User: The target is TusB, a sulfurtransferase complex subunit from Gammaproteobacteria, and the binder is an antibody Fv.

Target sequence: MSSFDTLHILNKSPEHPRAAQCLDLLSEGDALLLTENGVLLLSAGSLPAIGKVFALSPDVSARGVGNMVGNATLVGFGDMVSLSLQARRVISW

Starting Fv: VH: QVQLVQSGAEVKKPGASVKVSCKAFGYTFTDYYIHWVRQAPGQGLEWVGWIYPKNGGTKYAQKFQGRVTMTRDTSISTAYMELSRLRSDDTAVYYCARGIGPDEVWHLGVWGQGTMVTVSS VL: DIQMTQSPSSVSASVGDRVTIACRASQDTLIFLNWYQQRPGKAPQLLIYAADNLQSGVPSRFSGSGSGTDFTLTINSLQPEDFATYYCQQYFNNSMTFGGGTKLEIK

In silico complex, binder last:
Amino acid sequence: MSSFDTLHILNKSPEHPRAAQCLDLLSEGDALLLTENGVLLLSAGSLPAIGKVFALSPDVSARGVGNMVGNATLVGFGDMVSLSLQARRVISW
Amino acid sequence: QVQLVQSGAEVKKPGASVKVSCKAFGYTFTDYYIHWVRQAPGQGLEWVGWIYPKNGGTKYAQKFQGRVTMTRDTSISTAYMELSRLRSDDTAVYYCARGIGPDEVWHLGVWGQGTMVTVSS
Amino acid sequence: DIQMTQSPSSVSASVGDRVTIACRASQDTLIFLNWYQQRPGKAPQLLIYAADNLQSGVPSRFSGSGSGTDFTLTINSLQPEDFATYYCQQYFNNSMTFGGGTKLEIK
Repeated sequence: MSSFDTLHILNKSPEHPRAAQCLDLLSEGDALLLTENGVLLLSAGSLPAIGKVFALSPDVSARGVGNMVGNATLVGFGDMVSLSLQARRVISW
Repeated sequence: QVQLVQSGAEVKKPGASVKVSCKAFGYTFTDYYIHWVRQAPGQGLEWVGWIYPKNGGTKYAQKFQGRVTMTRDTSISTAYMELSRLRSDDTAVYYCARGIGPDEVWHLGVWGQGTMVTVSS
Repeated sequence: DIQMTQSPSSVSASVGDRVTIACRASQDTLIFLNWYQQRPGKAPQLLIYAADNLQSGVPSRFSGSGSGTDFTLTINSLQPEDFATYYCQQYFNNSMTFGGGTKLEIK
């Protein structure tokens, strides 16, 4: 049932050391879900090139970065649950 | 009694524009994404884009970039889709649709009745 | 863009039959796939979301399965109201693409 290896959930702003650590550990076959202040990575102008980047829609709306979504996919809480169930493992940063 | 009610059928000439309305009832209009999806006669479904009424943000399918504009009027709970420079292959039923929940973007659980737009010479 | 191929394009079946409809994506969509039913002259109705979640009010004879590129809608014990056109829809890359549809006809 797993369609990918690790779901990385990042809730830290781009300047936070944990954000850099998260981005360094991303590998092919992983997914990145941006939540809370992590959605501010959208405004930093470059997303990781792993092809599976998501942003939680209420957090994007609350922080006014909806016009910066780019290739990241907006998802709701239901999709967040589904992604977590599909992942072999989940890391919260 | 959640529902979306659309404006009536339109007949247009090539080169004209059309603006279709979608009025929401029975829920908090600003909390839900509104999508537009069209269906040419005898054909399948084609996504046009979405608008988020709370802030007016939009996303358009690449095919419609530059020809479509989505707006809303939150005081009357109404979304609009305007398509310009119409061609005969824009003839279709245009649906508005809402997500199944306030934070659910891509699961279209409530649909309007459709608006037929006919483009002919 | 992600292309969605449905098969078969049409199927004839009898009340009580089991029917499967396939949807293939041109690239990995994870579980980001929905299924809709459209009766003639009506708007589509959501059946299944995120590959295998049954929408509220949809009968349990409907089920979805699959992930990645290959997805299946199954209808067990077909009923007269199930004769309609079925569409899959992916939403992986911040857009949506529908399959071409599968028309289910009474035999």

What is the site like?

Model: It spans helical residues of TusB, including Ser57, Ser61, Asp79 and Leu83, strand residues such as Phe54 and Leu74, and nearby loops. Every structure and binding effect here is a computer prediction, not a measurement. HC and LC mark the antibody's heavy and light chains, each numbered sequentially.

User: What happens with HC Y33W and LC I31F together?

Model: The pair is predicted to be strongly beneficial and becomes the current lead. In CDR-H1, HC Tyr33 only grazes the target, whereas tryptophan rests against target Ser57 and Ser61. In CDR-L1, LC Phe31 keeps isoleucine's contacts with target Ser82 and Gln86 and adds Asp79 and Leu83. The larger rings probably cover the helices better, though this variant cannot divide the credit.

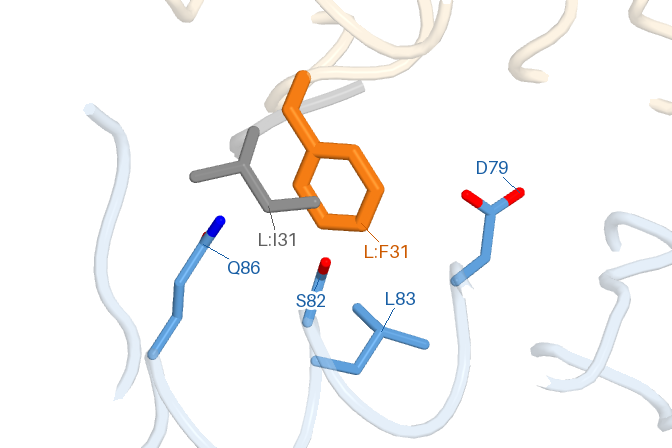
LC I31F beside target Asp79, Ser82, Leu83 and Gln86, with the old side chain gray, the new one orange and target residues blue. The close-ups each come from a single predicted structure, whose polar contacts are dashed; the text counts only contacts that most of the models share.

User: What about HC D103F in CDR-H3?

Model: The predicted effect is negative. HC Asp103 lies against target Pro58, Gly76 and Phe77 and hydrogen bonds to the Phe77 backbone. Phenylalanine retains the Pro58 contact and a main-chain bond to target Ser57 but loses the rest, and its ring cannot replace the carboxylate as an acceptor.

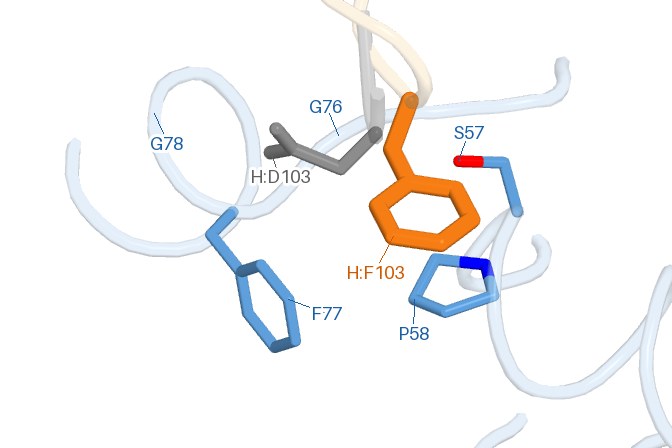
HC D103F with target Ser57, Pro58, Gly76 and Phe77.

User: And HC W106V, in the same loop?

Model: It is predicted to be strongly deleterious. HC Trp106 hydrogen bonds to the backbone of target Leu74. Valine has no side-chain donor and hardly reaches that residue, which probably explains the cost.

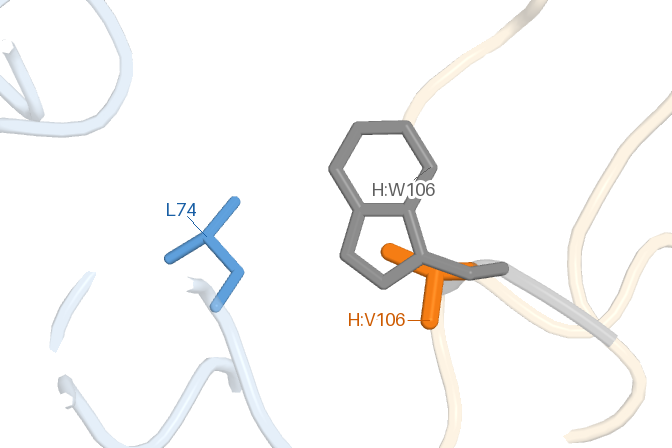
HC W106V with target Leu74.

User: How does HC D103L fare?

Model: Its predicted effect is strongly negative. Leucine cannot supply aspartate's hydrogen bond to target Phe77, but no reliable pose emerges, so there are no new contacts to interpret.

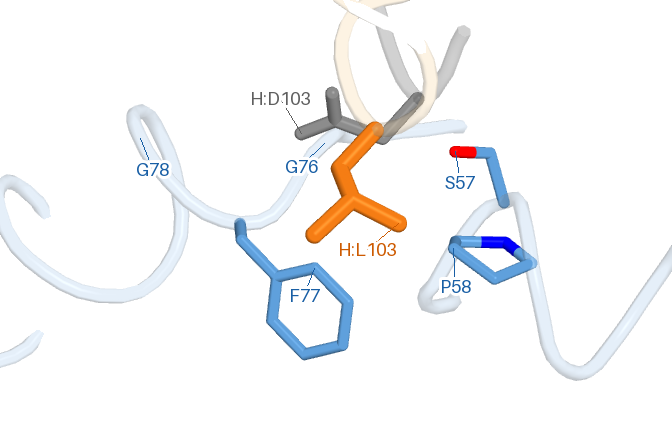
HC D103L with target Ser57, Pro58, Gly76 and Phe77.

User: What does LC N94I do in CDR-L3?

Model: It is predicted to be deleterious. LC Asn94 touches target Val69, while isoleucine meets Leu74 instead, and LC Phe32 loses target Leu83. The new hydrophobic contact apparently does not repay those losses.

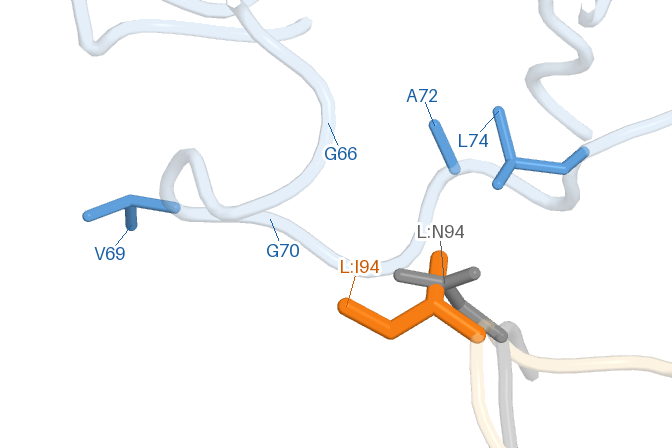
LC N94I with target Val69, Gly70, Ala72 and Leu74.

User: Suppose LC F31M is combined with LC F92G?

Model: The predicted effect is large and negative. Of the four target residues under LC Phe31, methionine keeps only Ser82. In CDR-L3, glycine gives up the contact between LC Phe92 and target Phe54. Losing either ring could be responsible.

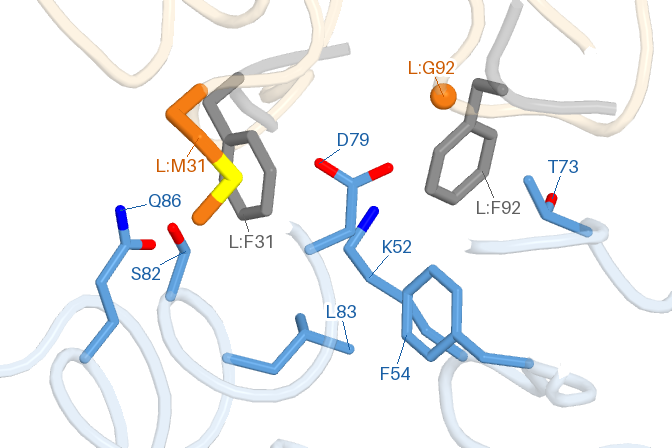
LC F31M and LC F92G with target Phe54, Thr73, Asp79, Ser82, Leu83 and Gln86.

User: And HC W33Y with LC F92W?

Model: Together they are predicted to be strongly deleterious. LC Trp92 keeps target Phe54 and adds Lys52, but HC Tyr33 only brushes target Ser57 and Ser61, where tryptophan sits closely. HC Asp103 also loses its bond to target Phe77. The HC losses may outweigh the gain, though neither substitution is isolated.

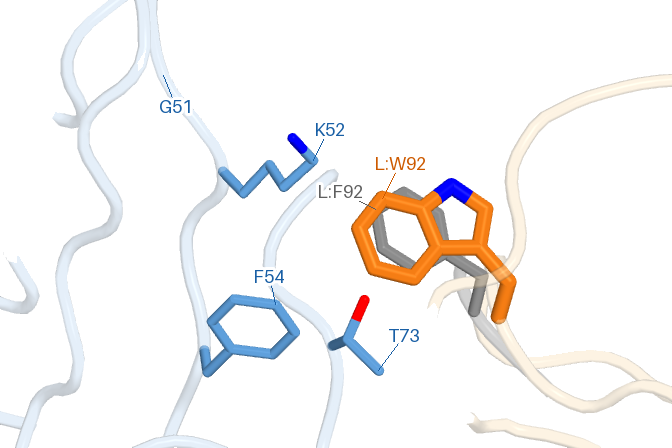
LC F92W with target Lys52, Phe54 and Thr73.

User: What about LC F31E plus LC Y91H?

Model: The predicted effect is strongly negative. LC Glu31 hydrogen bonds to target Ser82 but loses the ring's other contacts, and its charge may clash with target Asp79. In CDR-L3, histidine loses the bond from LC Tyr91 to that same aspartate. Both could contribute.

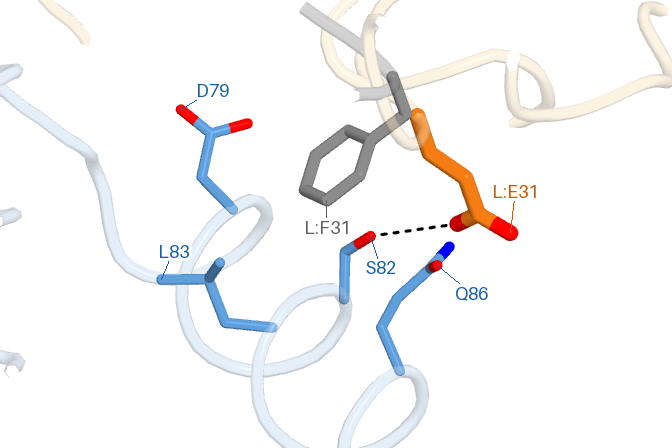
LC F31E with target Asp79, Ser82, Leu83 and Gln86.

User: How does HC G57I fare in CDR-H2?

Model: It is predicted to be beneficial and joins the current lead. Glycine makes no lasting contact, whereas isoleucine reaches target Gly64, Gly66 and Asn67. This glycine-rich loop leaves backbone exposed, plausibly offering a surface for a branched hydrophobic side chain.

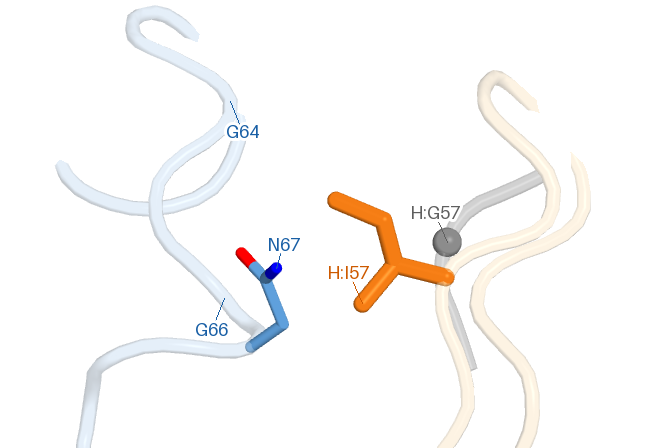
HC G57I with target Gly64, Gly66 and Asn67.

User: And HC W50H, also in CDR-H2?

Model: The predicted effect is negative. HC Trp50 only skims target Gly66 and Leu74, and histidine has no steady contact. However, HC Trp33 shifts from target Ser57 and Ser61 to Leu74, and HC Ile57 loses target Gly64, suggesting that the large ring supports its neighbours.

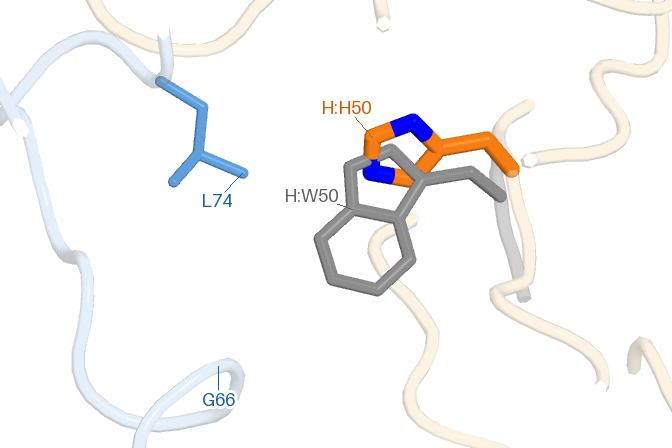
HC W50H with target Gly66 and Leu74.

User: What does LC F31L do alone?

Model: It is predicted to be strongly deleterious. Leucine keeps target Gln86 but loses Asp79, Ser82 and Leu83. This isolates the position: hydrophobicity alone seems insufficient, and a broad, flat ring probably spans the helix better.

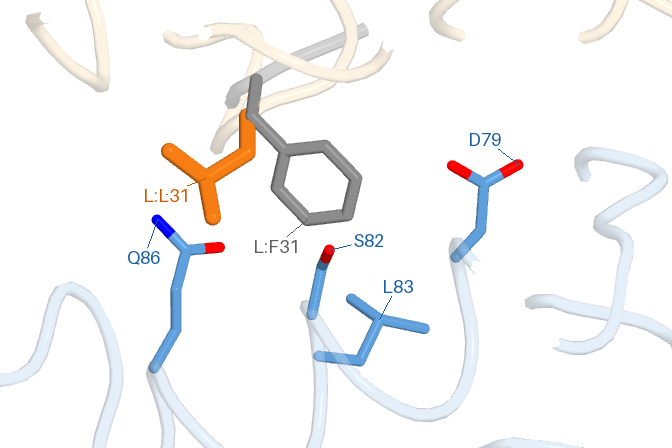
LC F31L with target Asp79, Ser82, Leu83 and Gln86.

User: And LC Y91S?

Model: Here the predicted effect is negative. LC Tyr91 both leans on target Asp79 and hydrogen bonds to it, and serine appears too short to do either. HC His107 gains a bond to that aspartate, apparently without fully compensating.

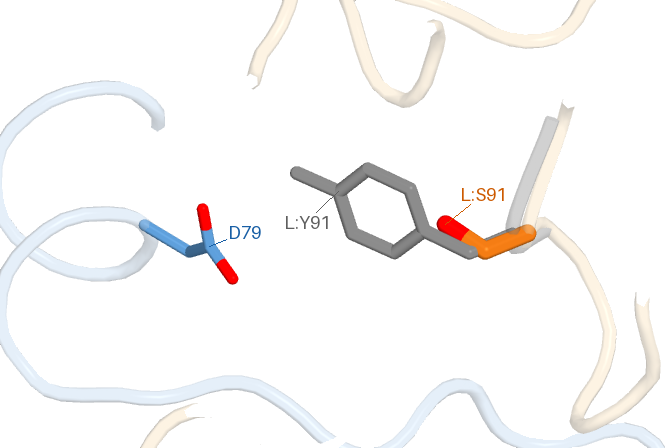
LC Y91S with target Asp79.

User: What about HC W50Q?

Model: This substitution is predicted to be strongly deleterious. Glutamine loses tryptophan's light touch on the target, and the same HC Trp33 and Ile57 contacts disappear as with histidine. That fits a supporting role for HC Trp50, though the contacts do not explain why glutamine costs more.

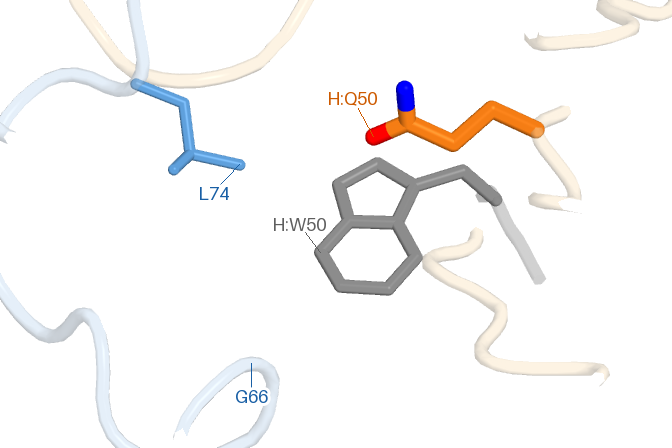
HC W50Q with target Gly66 and Leu74.

User: What happens with HC W33Y and LC F31I?

Model: Restoring these starting residues has a large negative predicted effect. HC Tyr33 trades tryptophan's packing for a hydrogen bond to target Ser57, while LC Ile31 loses target Asp79 and Leu83. HC Asp103 also loses its main-chain bond to target Ser57. The larger pair again seems to fit better.

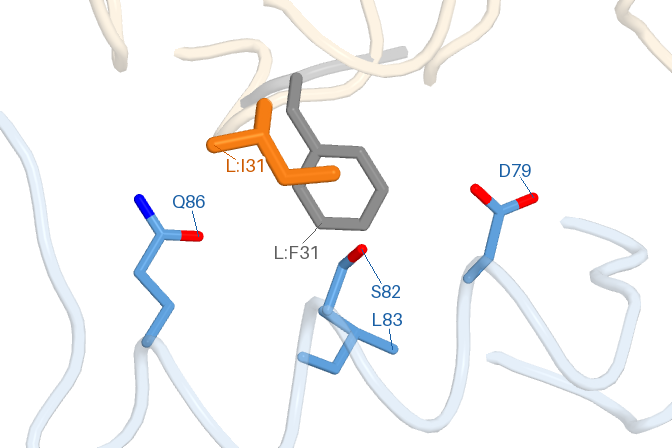
LC F31I with target Asp79, Ser82, Leu83 and Gln86.

User: And HC Y52D in CDR-H2?

Model: The predicted effect is positive, and the current lead takes it on. HC Tyr52 rests against target Ser61, whereas aspartate hydrogen bonds to it, and HC Asn55 gains a bond to that serine's backbone. A compact acceptor may suit the hydroxyl and let the loop settle.

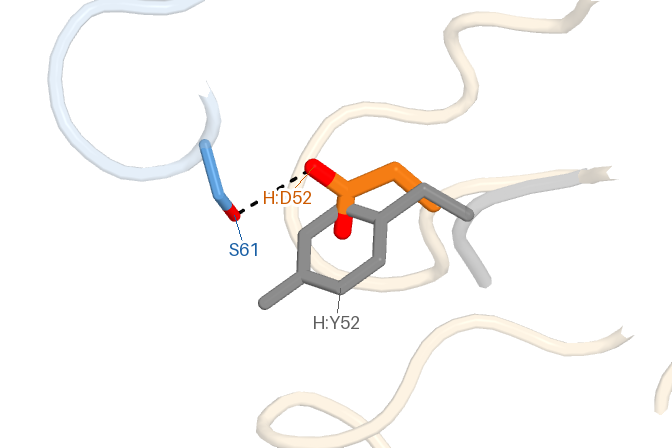
HC Y52D with target Ser61.

User: What does the nearby HC K54V do?

Model: It is predicted to be neutral and is not kept. Lysine lies against target Ser61 and valine scarcely reaches it, so that contact seems to add little.

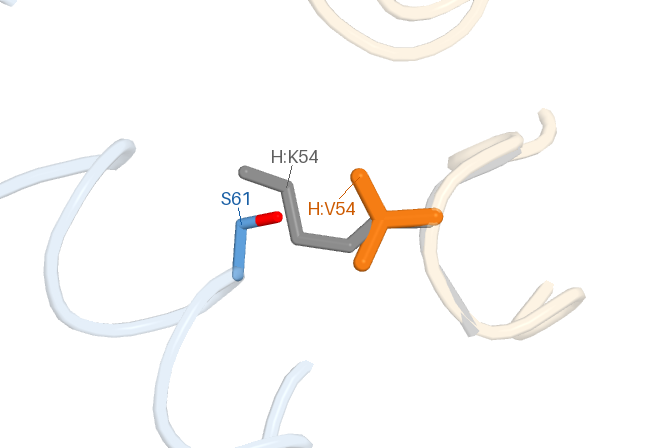
HC K54V with target Ser61.

User: How about LC L30F in CDR-L1?

Model: The predicted effect is neutral, so leucine stays. Both side chains touch target Lys52, but phenylalanine exchanges Phe54 for Ser3 and Phe4, apparently an even trade.

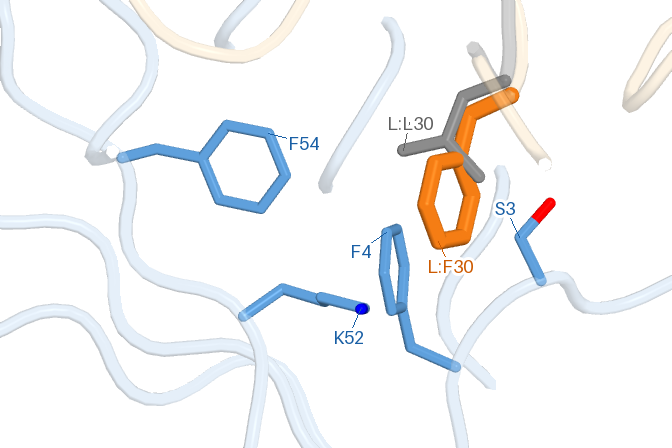
LC L30F with target Ser3, Phe4, Lys52 and Phe54.

User: And HC E104Q with LC F31Y?

Model: The pair is predicted to be neutral, leaving the current lead unchanged. In CDR-H3, glutamine removes a negative charge near target Asp79. LC Tyr31 preserves the ring's packing and hydrogen bonds to that aspartate, but LC Tyr91 loses its hold on it. Gains and losses may cancel.

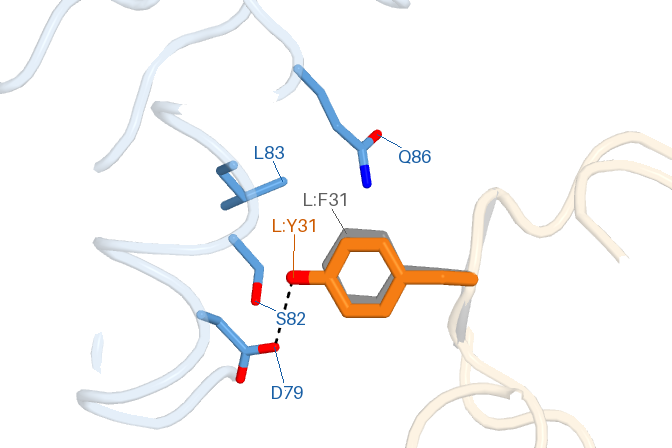
LC F31Y with target Asp79, Ser82, Leu83 and Gln86.

User: Which design is best overall?

Model: The one carrying HC Y33W, HC Y52D, HC G57I and LC I31F. Its predicted binding is far better than the starting design's, and its interface is modelled with confidence.

Final Fv: VH: QVQLVQSGAEVKKPGASVKVSCKAFGYTFTDYWIHWVRQAPGQGLEWVGWIDPKNGITKYAQKFQGRVTMTRDTSISTAYMELSRLRSDDTAVYYCARGIGPDEVWHLGVWGQGTMVTVSS VL: DIQMTQSPSSVSASVGDRVTIACRASQDTLFFLNWYQQRPGKAPQLLIYAADNLQSGVPSRFSGSGSGTDFTLTINSLQPEDFATYYCQQYFNNSMTFGGGTKLEIK

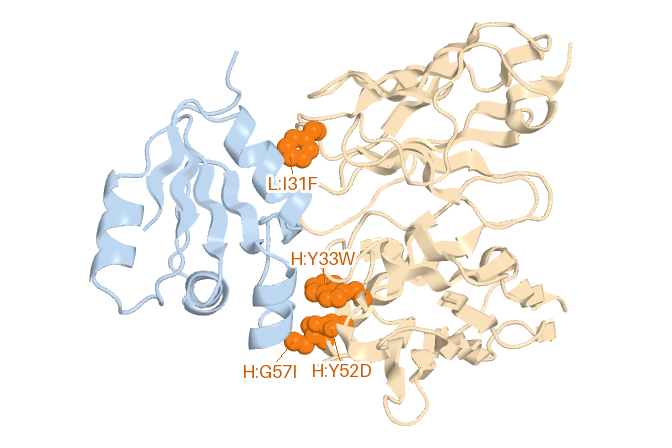
The final complex, with the target pale blue, the binder pale orange and side chains that differ from the start as orange spheres.

User: What does this target want from a binder?

Model: The predictions favor an aromatic ring at LC 31, across target Asp79, Ser82, Leu83 and Gln86, with LC Tyr91 bonding to the aspartate. They favor side chains that hydrogen bond to the target's backbone: HC Asp103 to Phe77, and HC Trp106 to Leu74. Around target Ser61 and the following loop, they prefer a small acceptor at HC 52, a hydrophobic isoleucine at HC 57 and tryptophan at HC 50, probably as a support. HC Trp33 and LC Phe92 belong to the favored design, but neither is tested alone.

They argue against non-aromatic residues at LC 31, hydrophobic replacements for HC Asp103 or LC Asn94, and smaller side chains at HC 50, HC 106 or LC 91.